The binder covers a surface of malate dehydrogenase (oxaloacetate-decarboxylating) from the Parcubacteria group that consists of an exposed β-strand edge and the helices and loops on either side. The target sequence may represent just one domain of the enzyme. All structures and outcomes here are computed, and none has been tested in the laboratory.

Target sequence: MNQKSKKILAAFKRQGARIETKARVKLKEKKDFSLWYTPGVGVASLHLAKHPGDARLMSVKKNSVAVVSDGSAVLGLGNIGPYGALPVMEGKALIFKEKAGVDAWPLVLATQDADEIVRVVKAIAPSFGGINLEDIAAPKCFDIETRLINELDGHRRAEML

Starting minibinder, 63 residues: SEKEEKKKIIKELKKIIEELPPKSGGKHHSAMIFDKSALKNNKDFVIRALMVEVLILIIRLSQ

The two are predicted to dock like this:
């Protein structure tokens, strides 16, 4: 490994994570827990069970993007798997936050099977306002994209670019 | 109106993304899929996410 690469690697090791979550409310007293957690949160839970469309107003779904990859076509590096994709997806999440104020999270997948990817993304989609499919190899990426557009549209459709 | 301005911005951002090299033609593939209620009722979020998509495409093309 050349000297430039060693310096970059050291920088990543010193930095650790480039993104983190931020609490938007304070939990200083017992009454704060009673409001924002049990039992107060139960009121919000029952409301959203009956009115799932309000998730965009009263939850993280309002401003969240899942940055999804299986690591099969990462940058110019090719198929380097989910851990190889992780720094890149984290970097995109950093750009989402820093340049657009969007709360994005890297979701690298341990599977590269198109059917499994569709199933997993459908299962997690309720928590996000947007799904960003990134660095998934062609031609399967087109199949996955088309299937998600069609299969997510039944109740909480996300629309493609 | 503000709503009409945001619709126009979204249309322009989608046009820019489509006119850049196709996501499918290179080694880097990116697609944004939005919740339908975000597209209808949270256009600020949609715009901010599409701006990042444009930025990332430009960065990747310059490399």
């Amino acid at each position: 490994m050349n000297q430039k690469s060693k310096k970059i690697l050291a920088a990543f090791k010193r930095q650790g994570a480039r993104i983190e979550t931020k609490a938007r409310v304070k939990l200083k007293e017992k009454k704060d827990f009673s409001l924002w957690y049990t039992p107060g949160v139960g009121v919000a839970s029952l409301h959203l069970a009956k009115h799932p469309g309000d998730a965009r107003l009263m939850s993280v779904k309002k401003n969240s993007v899942a940055v999804v990859s299986d690591g099969s076509a990462v940058l110019g590096l090719g198929n380097i798997g989910p851990y190889g994709a992780l720094p890149v997806m984290e970097g995109k999440a950093l750009i989402f936050k820093e340049k657009a104020g969007v709360d994005a999270w890297p979701l690298v997948l341990a599977t590269q099977d198109a059917d499994e990817i569709v199933r997993v993304v459908k299962a997690i989609a309720p928590s996000f306002g947007g799904i960003n499919l990134e660095d998934i190899a062609a031609p399967k990426c087109f199949d996955i994209e088309t299937r998600l557009i069609n299969e997510l549209d039944g109740h909480r459709r996300a629309e493609m670019l | 109106s503000e709503k009409e301005e945001k619709k126009k911005i979204i249309k322009e951002l989608k046009k820019i993304i489509e006119e850049l090299p196709p996501k499918s033609g290179g080694k880097h593939h990116s697609a944004m899929i939005f919740d339908k209620s975000a597209l209808k009722n949270n256009k600020d979020f949609v715009i901010r996410a599409l701006m990042v998509e444009v930025l990332i495409l430009i960065i990747r093309l310059s490399q």

The binder's strand, residues 30 to 33, pairs with the target's strand at Ile131 to Leu133. Its second helix lies near target Arg56, and its third runs past target Lys92, Phe96 and Lys99. Each step mutates the template, meaning the best design so far, and is compared with it.

Step 1, K23L/R48I, leaves predicted affinity about the same. Binder position 23, in a loop, has no steady contact with either side chain. In the third helix, Arg48 hydrogen bonds to target Asn63 and the backbone of Ala100 and Gly101, whereas isoleucine only packs against Ala100. The binder shifts and makes new loop contacts, which may offset the loss. The template is unchanged.

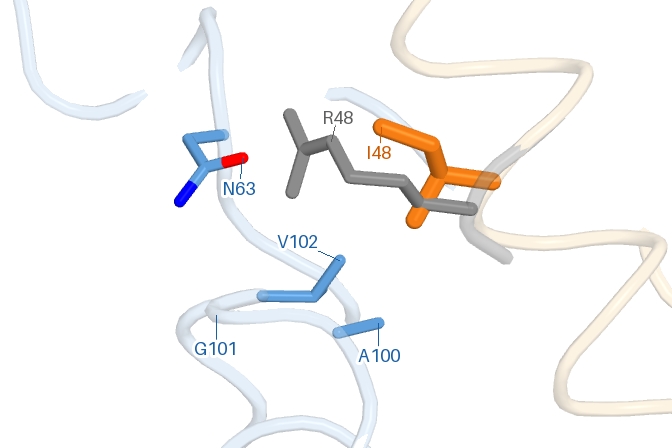
R48I near target Asn63, Ala100, Gly101 and Val102, with the old side chain gray, the new one orange and target residues blue. Each close-up shows one of several predicted models, with close polar atoms joined by dashes; the text goes by what most predictions agree on, which may be fewer bonds.

In step 2, F45L, the modelled interaction gets stronger. Phe45, in the binder's third helix, lies against target Asn63, Ser64, Val65, Val102 and Gly129; leucine touches only Asn63, Val102 and Gly129. Binder Phe34 settles onto target Gly130, while Asp35 loses its bonds to target Lys61 and Gly129. The smaller hydrophobic side chain may let this region seat better. F45L enters the template.

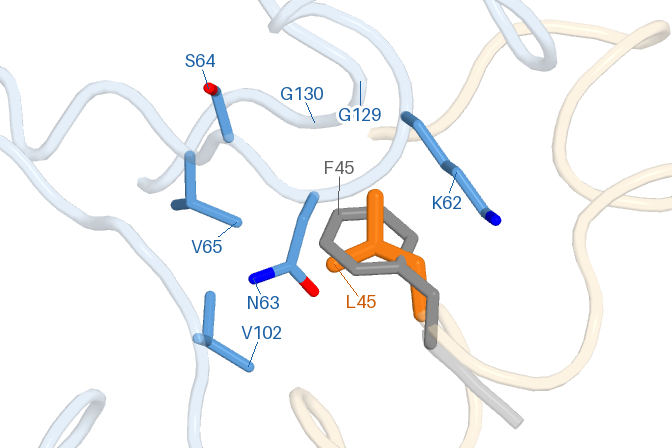
F45L beside target Asn63, Ser64, Val65, Val102 and Gly129.

The calculation is indifferent to step 3, E53Q/L55E, both in the third helix. Replacing binder Glu53 removes a salt bridge with target Lys92, but also a like charge near target Glu134. Glu55 keeps leucine's packing against target Lys99 and adds a salt bridge to it. Gains and losses may cancel, and neither mutation is kept.

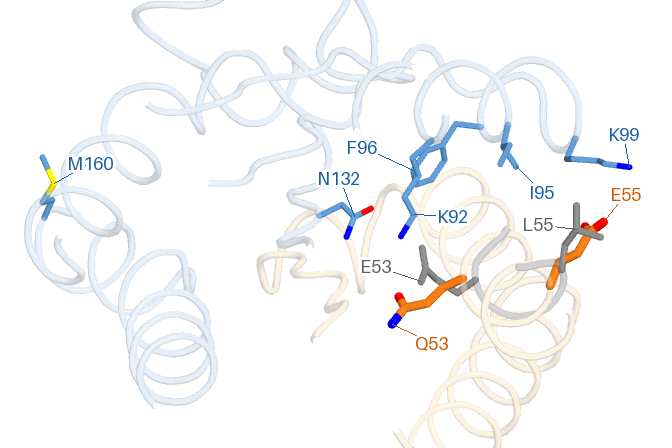
E53Q/L55E with target Lys92, Phe96 and Lys99.

Step 4, A31Y/D35W, is expected to give a weaker binder. Tyr31 preserves alanine's backbone bonds to the target strand and its contact with Glu145, and also reaches target Phe142. In the binder's loop, Asp35 only grazes the target, while tryptophan packs against Ala125, Gly129 and Leu152 and bonds to the Phe128 backbone. The added contacts do not explain the decline, and the pair is dropped.

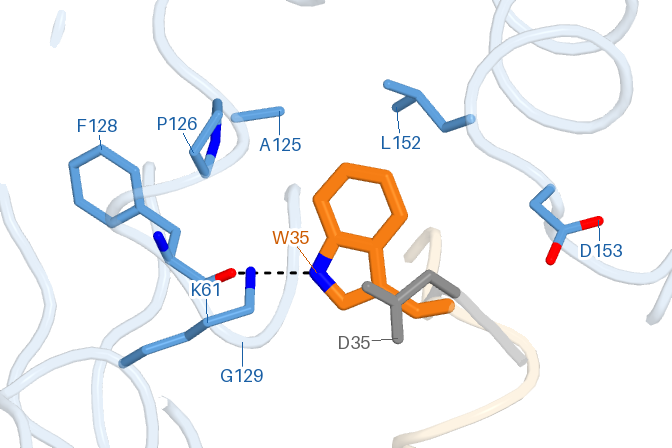
D35W among target Ala125, Phe128, Gly129 and Leu152.

Predicted affinity holds level in step 5, P22T/E53T. Binder loop position 22 stays clear of the target. Thr53, like glutamine before it, gives up both the attraction to target Lys92 and the repulsion from Glu134, which suggests that the two roughly balance. The template stays.

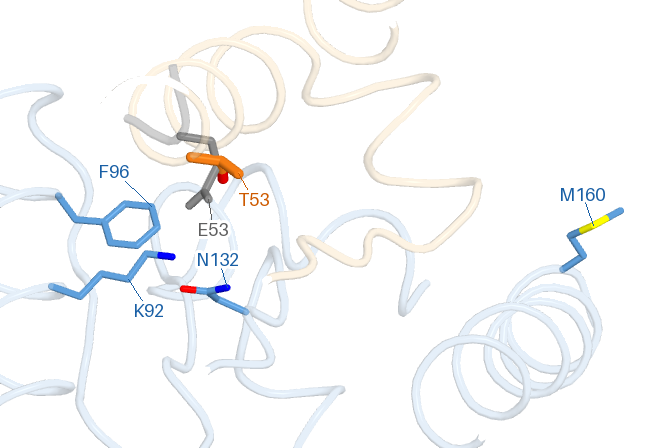
E53T near target Lys92, Phe96 and Asn132.

Step 6, P22N/N42V, is disfavored by the calculation. Position 22 again makes no steady contact. Binder Asn42, in the loop before the third helix, hydrogen bonds to the backbone of target Lys62; valine has no polar side chain for this and rests against target Arg56 instead. The lost bond is a plausible cause, though the mutations are not separated. Both are discarded.

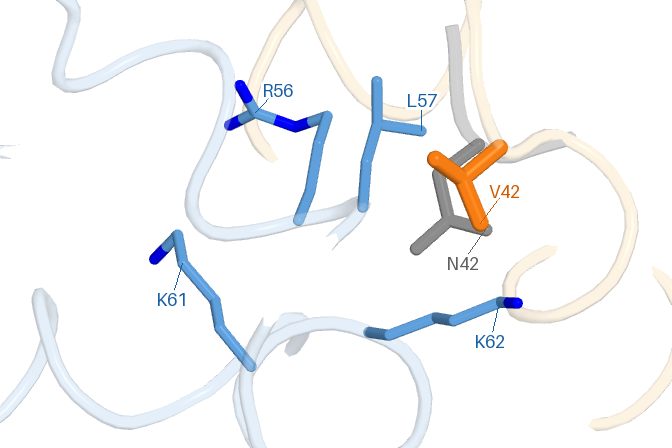
N42V near target Arg56, Lys61 and Lys62.

With F34W/L45W in step 7, predicted affinity is lower. Binder loop residue Phe34 packs against target Gly130, which tryptophan merely brushes. Trp45 regains the contacts phenylalanine had there and hydrogen bonds to target Asn63, but binder Asn42 and Arg48 lose hydrogen bonds nearby. Crowding by the large rings could be responsible, so the template keeps its smaller residues without either mutation being singled out.

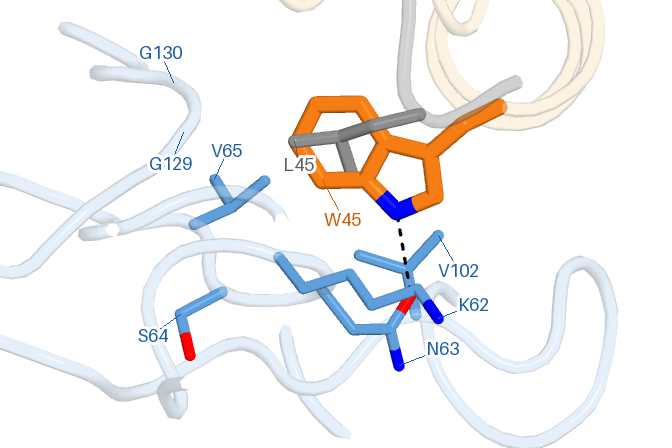
L45W beside target Lys62, Asn63, Val65 and Val102.

Step 8, S30H/E53S, makes no appreciable difference to the modelled interaction. On the binder's strand, Ser30 hydrogen bonds to target Lys92, Asn132 and Glu134, and histidine retains the bonds to Lys92 and Glu134. Ser53 has no steady contact, again shedding both charge interactions. A different hydrogen-bonding residue seems tolerable at 30, but neither mutation is adopted.

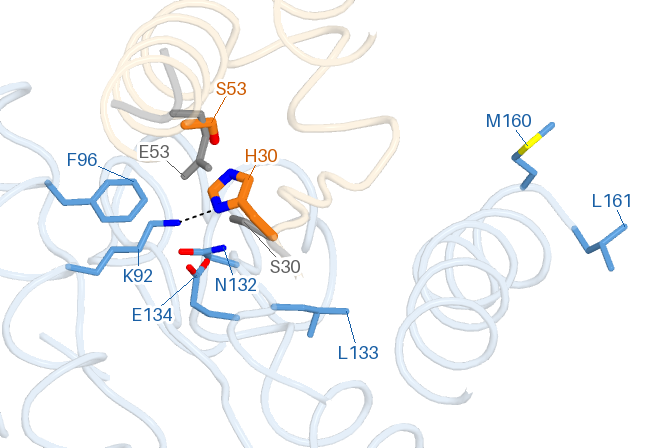
S30H/E53S with target Lys92, Asn132 and Glu134.

Step 9, I33M/F34Y, makes the modelled interaction much weaker. Met33 keeps the binder strand's backbone bond to target Ile131 and, like isoleucine, touches Leu133, Glu145, Leu148 and Ile149. Tyr34 still lies on target Gly130. Such similar contacts leave the large drop unexplained, although methionine is more flexible and less inclined to form a strand than isoleucine. The template stands.

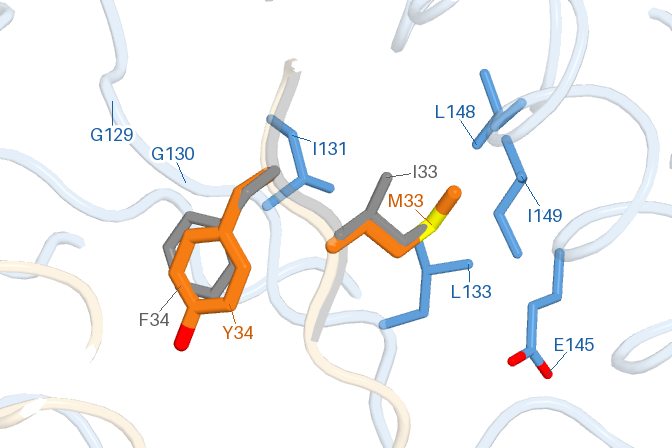
I33M/F34Y against target Gly130, Ile131, Leu133, Leu148 and Ile149.

R48L alone, in step 10, is neither favored nor disfavored by the calculation. Leucine keeps the packing against target Ala100 and Val102 but makes none of arginine's hydrogen bonds, and the binder shifts. As in step 1, those bonds appear dispensable, perhaps because water can replace them. Arg48 remains in the template.

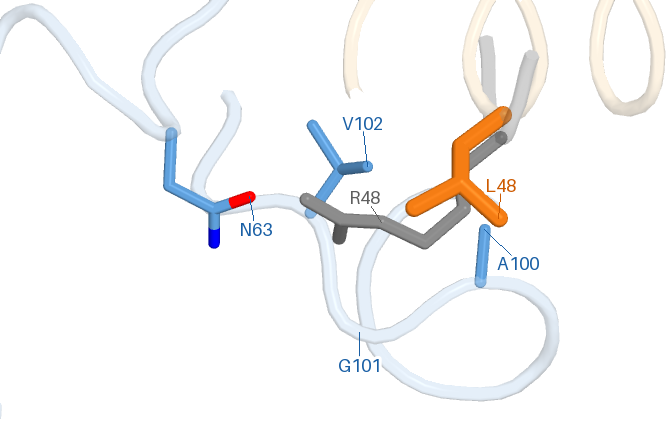
R48L near target Asn63, Ala100, Gly101 and Val102.

Predicted affinity is far lower after step 11, F34L/N41E. Leu34 makes only glancing contact with target Gly129, Gly130 and Ala158. In the second helix, Glu41 packs against target Arg56 as asparagine does, without forming a salt bridge. A flat ring may suit the exposed backbone at glycine better than a branched chain, but position 41 could share the blame. Neither mutation is retained.

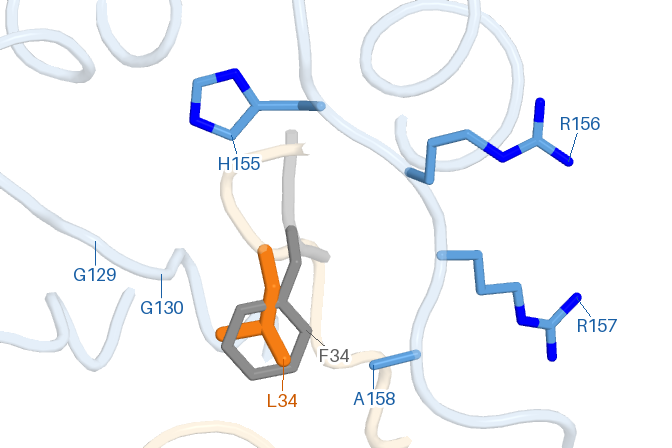
F34L near target Gly129, Gly130 and Ala158.

Step 12, A49L/V52A, is expected to be a far weaker binder. In the template's third helix, Val52 packs against target Phe96 and Ala49 just reaches it. The mutant cannot be placed on the target with confidence, so its contacts are unknown. Moving bulk from 52 to 49 may spoil the fit around that ring. The template is unchanged.

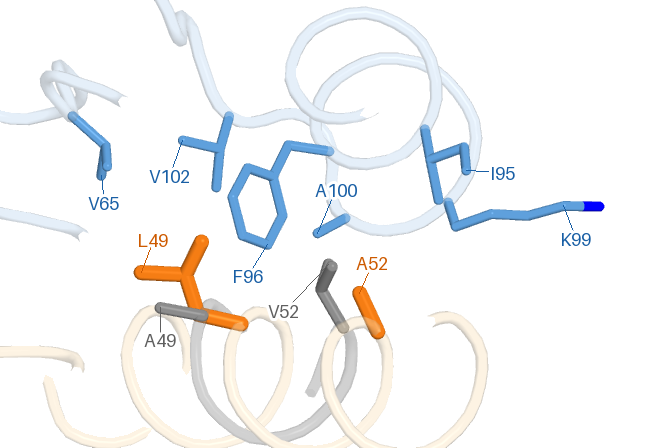
A49L/V52A with target Val65, Ile95, Phe96 and Val102.

The calculation favors step 13, H29Y/S37E. Just before the binder's strand, Tyr29 keeps histidine's contacts with target Asp135, Cys141, Phe142 and Glu145, adds packing against Leu133 and Ile136, and hydrogen bonds to the Cys141 backbone. In the second helix, Ser37 hardly reaches the target, while glutamate forms salt bridges with Arg56 and Arg157. Fuller packing and complementary charge could both contribute, and the pair joins the template.

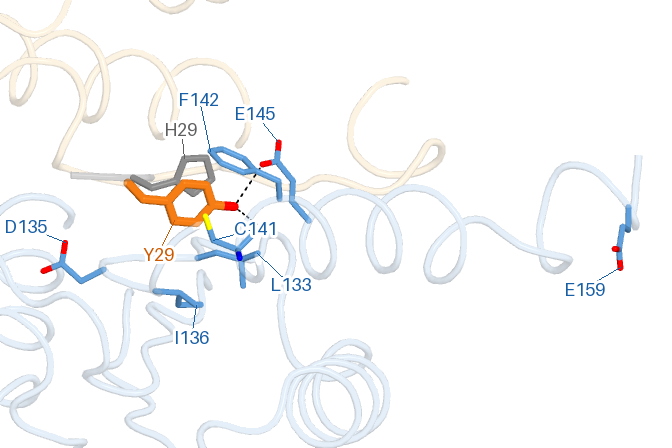
H29Y among target Leu133, Asp135, Ile136, Cys141, Phe142 and Glu145.

In step 14, E53P/I56M, the modelled interaction gets weaker. Pro53 loses glutamate's charge interactions, and Met56 touches target Ile95 but no longer Lys92 as isoleucine does. Earlier replacements of binder Glu53 are tolerated, so proline distorting the third helix, or poorer packing at 56, is a likelier cause than the missing salt bridge. Both are set aside.

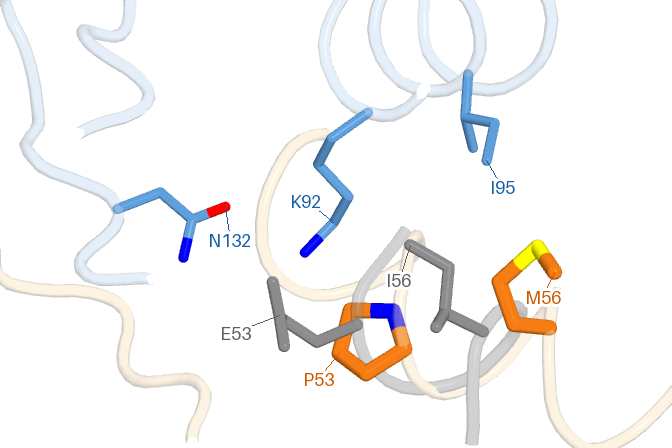
E53P/I56M near target Lys92, Ile95 and Asn132.

Step 15, S30D/E37L, has lower predicted affinity. Asp30 forms a salt bridge with target Lys92 and keeps serine's bond to Asn132, but puts a negative charge beside Glu134, to which serine hydrogen bonds. Leu37 exchanges two salt bridges for packing against target Arg56. Either change in charge could be costly, and the template keeps Ser30 and Glu37.

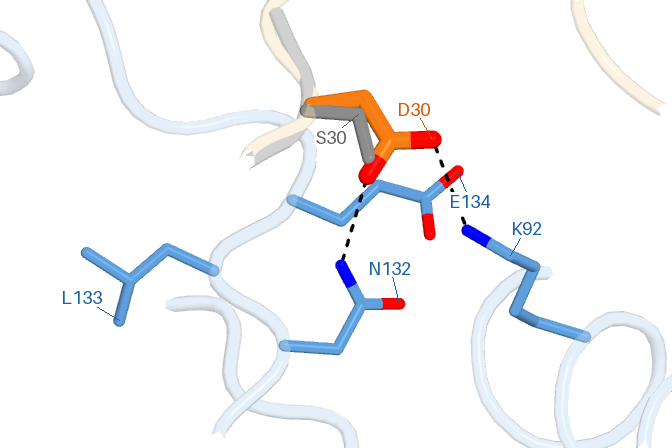
S30D with target Lys92, Asn132 and Glu134.

For A31K/M32L in step 16, predicted affinity is essentially unchanged. Lys31 keeps the backbone bonds to target Asn132 and Leu133 and packs against Glu145 without a salt bridge. Leu32 still touches target Asn132 but loses methionine's contact with Val65. Strand pairing depends on the backbone, which may explain the tolerance. The pair is not carried forward.

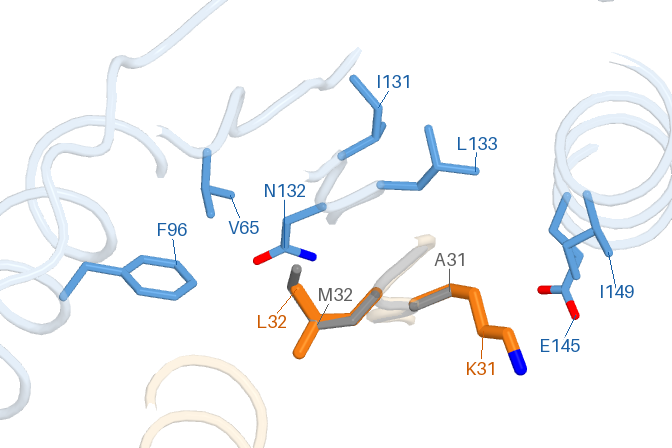
A31K/M32L beside target Val65, Asn132, Leu133 and Glu145.

Step 17, K36N/I56T, is expected to be a stronger binder. In the second helix, Asn36 keeps lysine's backbone bond and packing with target Asp153 and adds a side-chain hydrogen bond to it. In the third, Thr56 preserves isoleucine's packing against target Lys92 and Ile95 while hydrogen bonding to Lys92. Binder Arg60 also gains a salt bridge with target Asp135. The short polar side chains appear to suit their charged partners, though their shares are unknown. Both enter the template.

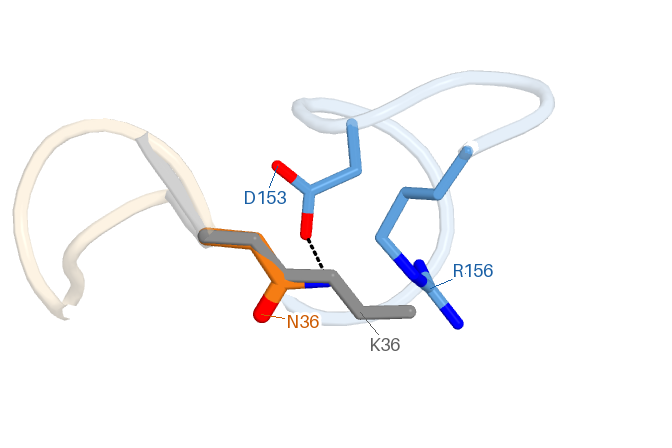
K36N near target Asp153 and Arg156.

Step 18, N36E/E53N, is disfavored by the calculation. Glu36 loses all of asparagine's contacts with target Asp153, plausibly through charge repulsion, and lies against Arg156. Asn53 replaces the salt bridge to target Lys92 with a hydrogen bond and touches Leu161, while binder Thr56 loses its own bond to Lys92. Both bonds gained by Asn36 and Thr56 are thus gone, and the template stays.

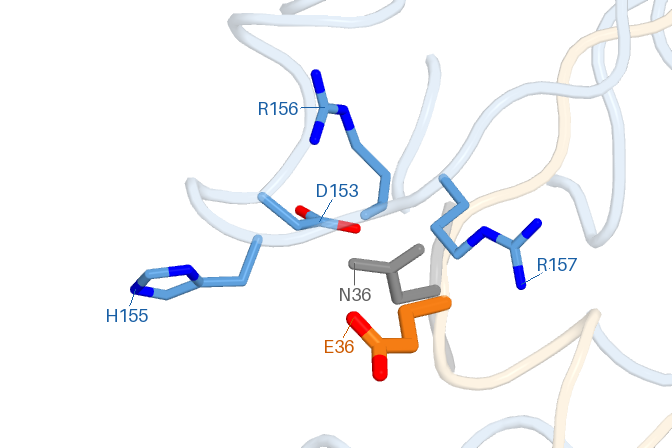
N36E near target Asp153, Arg156 and Arg157.

Predicted affinity is lower for step 19, H28V/F34T. In the binder's loops, Val28 loses histidine's packing against target Leu75, and Thr34 only skims target Gly129 and Gly130. Both shorter side chains seem to leave surface uncovered, and neither is kept.

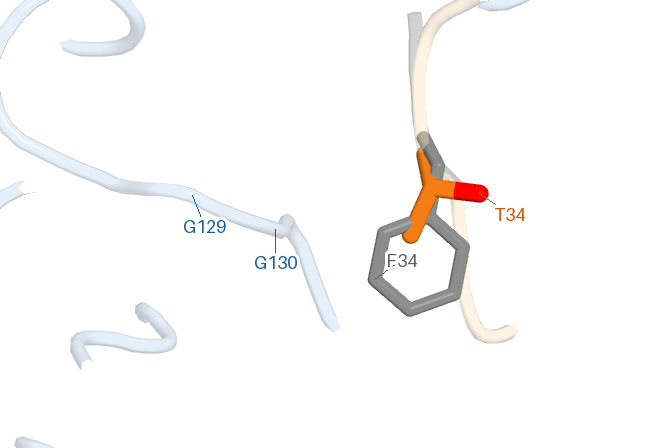
F34T near target Gly129 and Gly130.

The best design is the template from step 17, carrying H29Y/K36N/S37E/F45L/I56T. Its predicted affinity is much higher than that of the starting design, and its interface is modelled with confidence.

Final sequence: SEKEEKKKIIKELKKIIEELPPKSGGKHYSAMIFDNEALKNNKDLVIRALMVEVLTLIIRLSQ

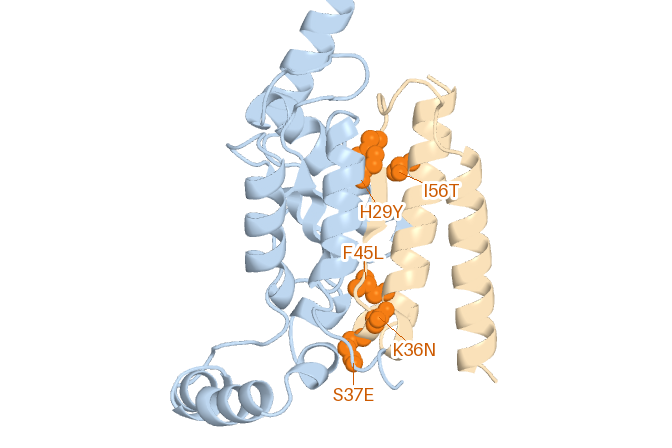
The final complex, with the target pale blue, the binder pale orange and side chains that differ from the start as orange spheres.

The predictions favor a binder whose strand pairs with target Ile131 to Leu133, flanked by well-fitted hydrophobic residues: tyrosine at binder position 29 against target Cys141 and Phe142, isoleucine at 33 against Leu148 and Ile149, phenylalanine at 34 over Gly130, and valine at 52, with alanine at 49, beside Phe96. At 45, leucine is preferred to phenylalanine, the only gain traced to a single mutation.

The favored polar contacts are an uncharged hydrogen-bonding residue at binder position 30 by target Lys92 and Glu134, asparagine at 36 for Asp153, glutamate at 37 for Arg56, asparagine at 42 for the Lys62 backbone, and threonine at 56 for Lys92. Binder positions 48 and 53 are more forgiving.

Though the evidence comes from paired mutations, the calculation argues against replacing binder Phe34, putting acids next to target Glu134 or Asp153, adding large rings at binder positions 31, 35 or 45, shifting bulk around target Phe96, and placing proline within the binder's third helix.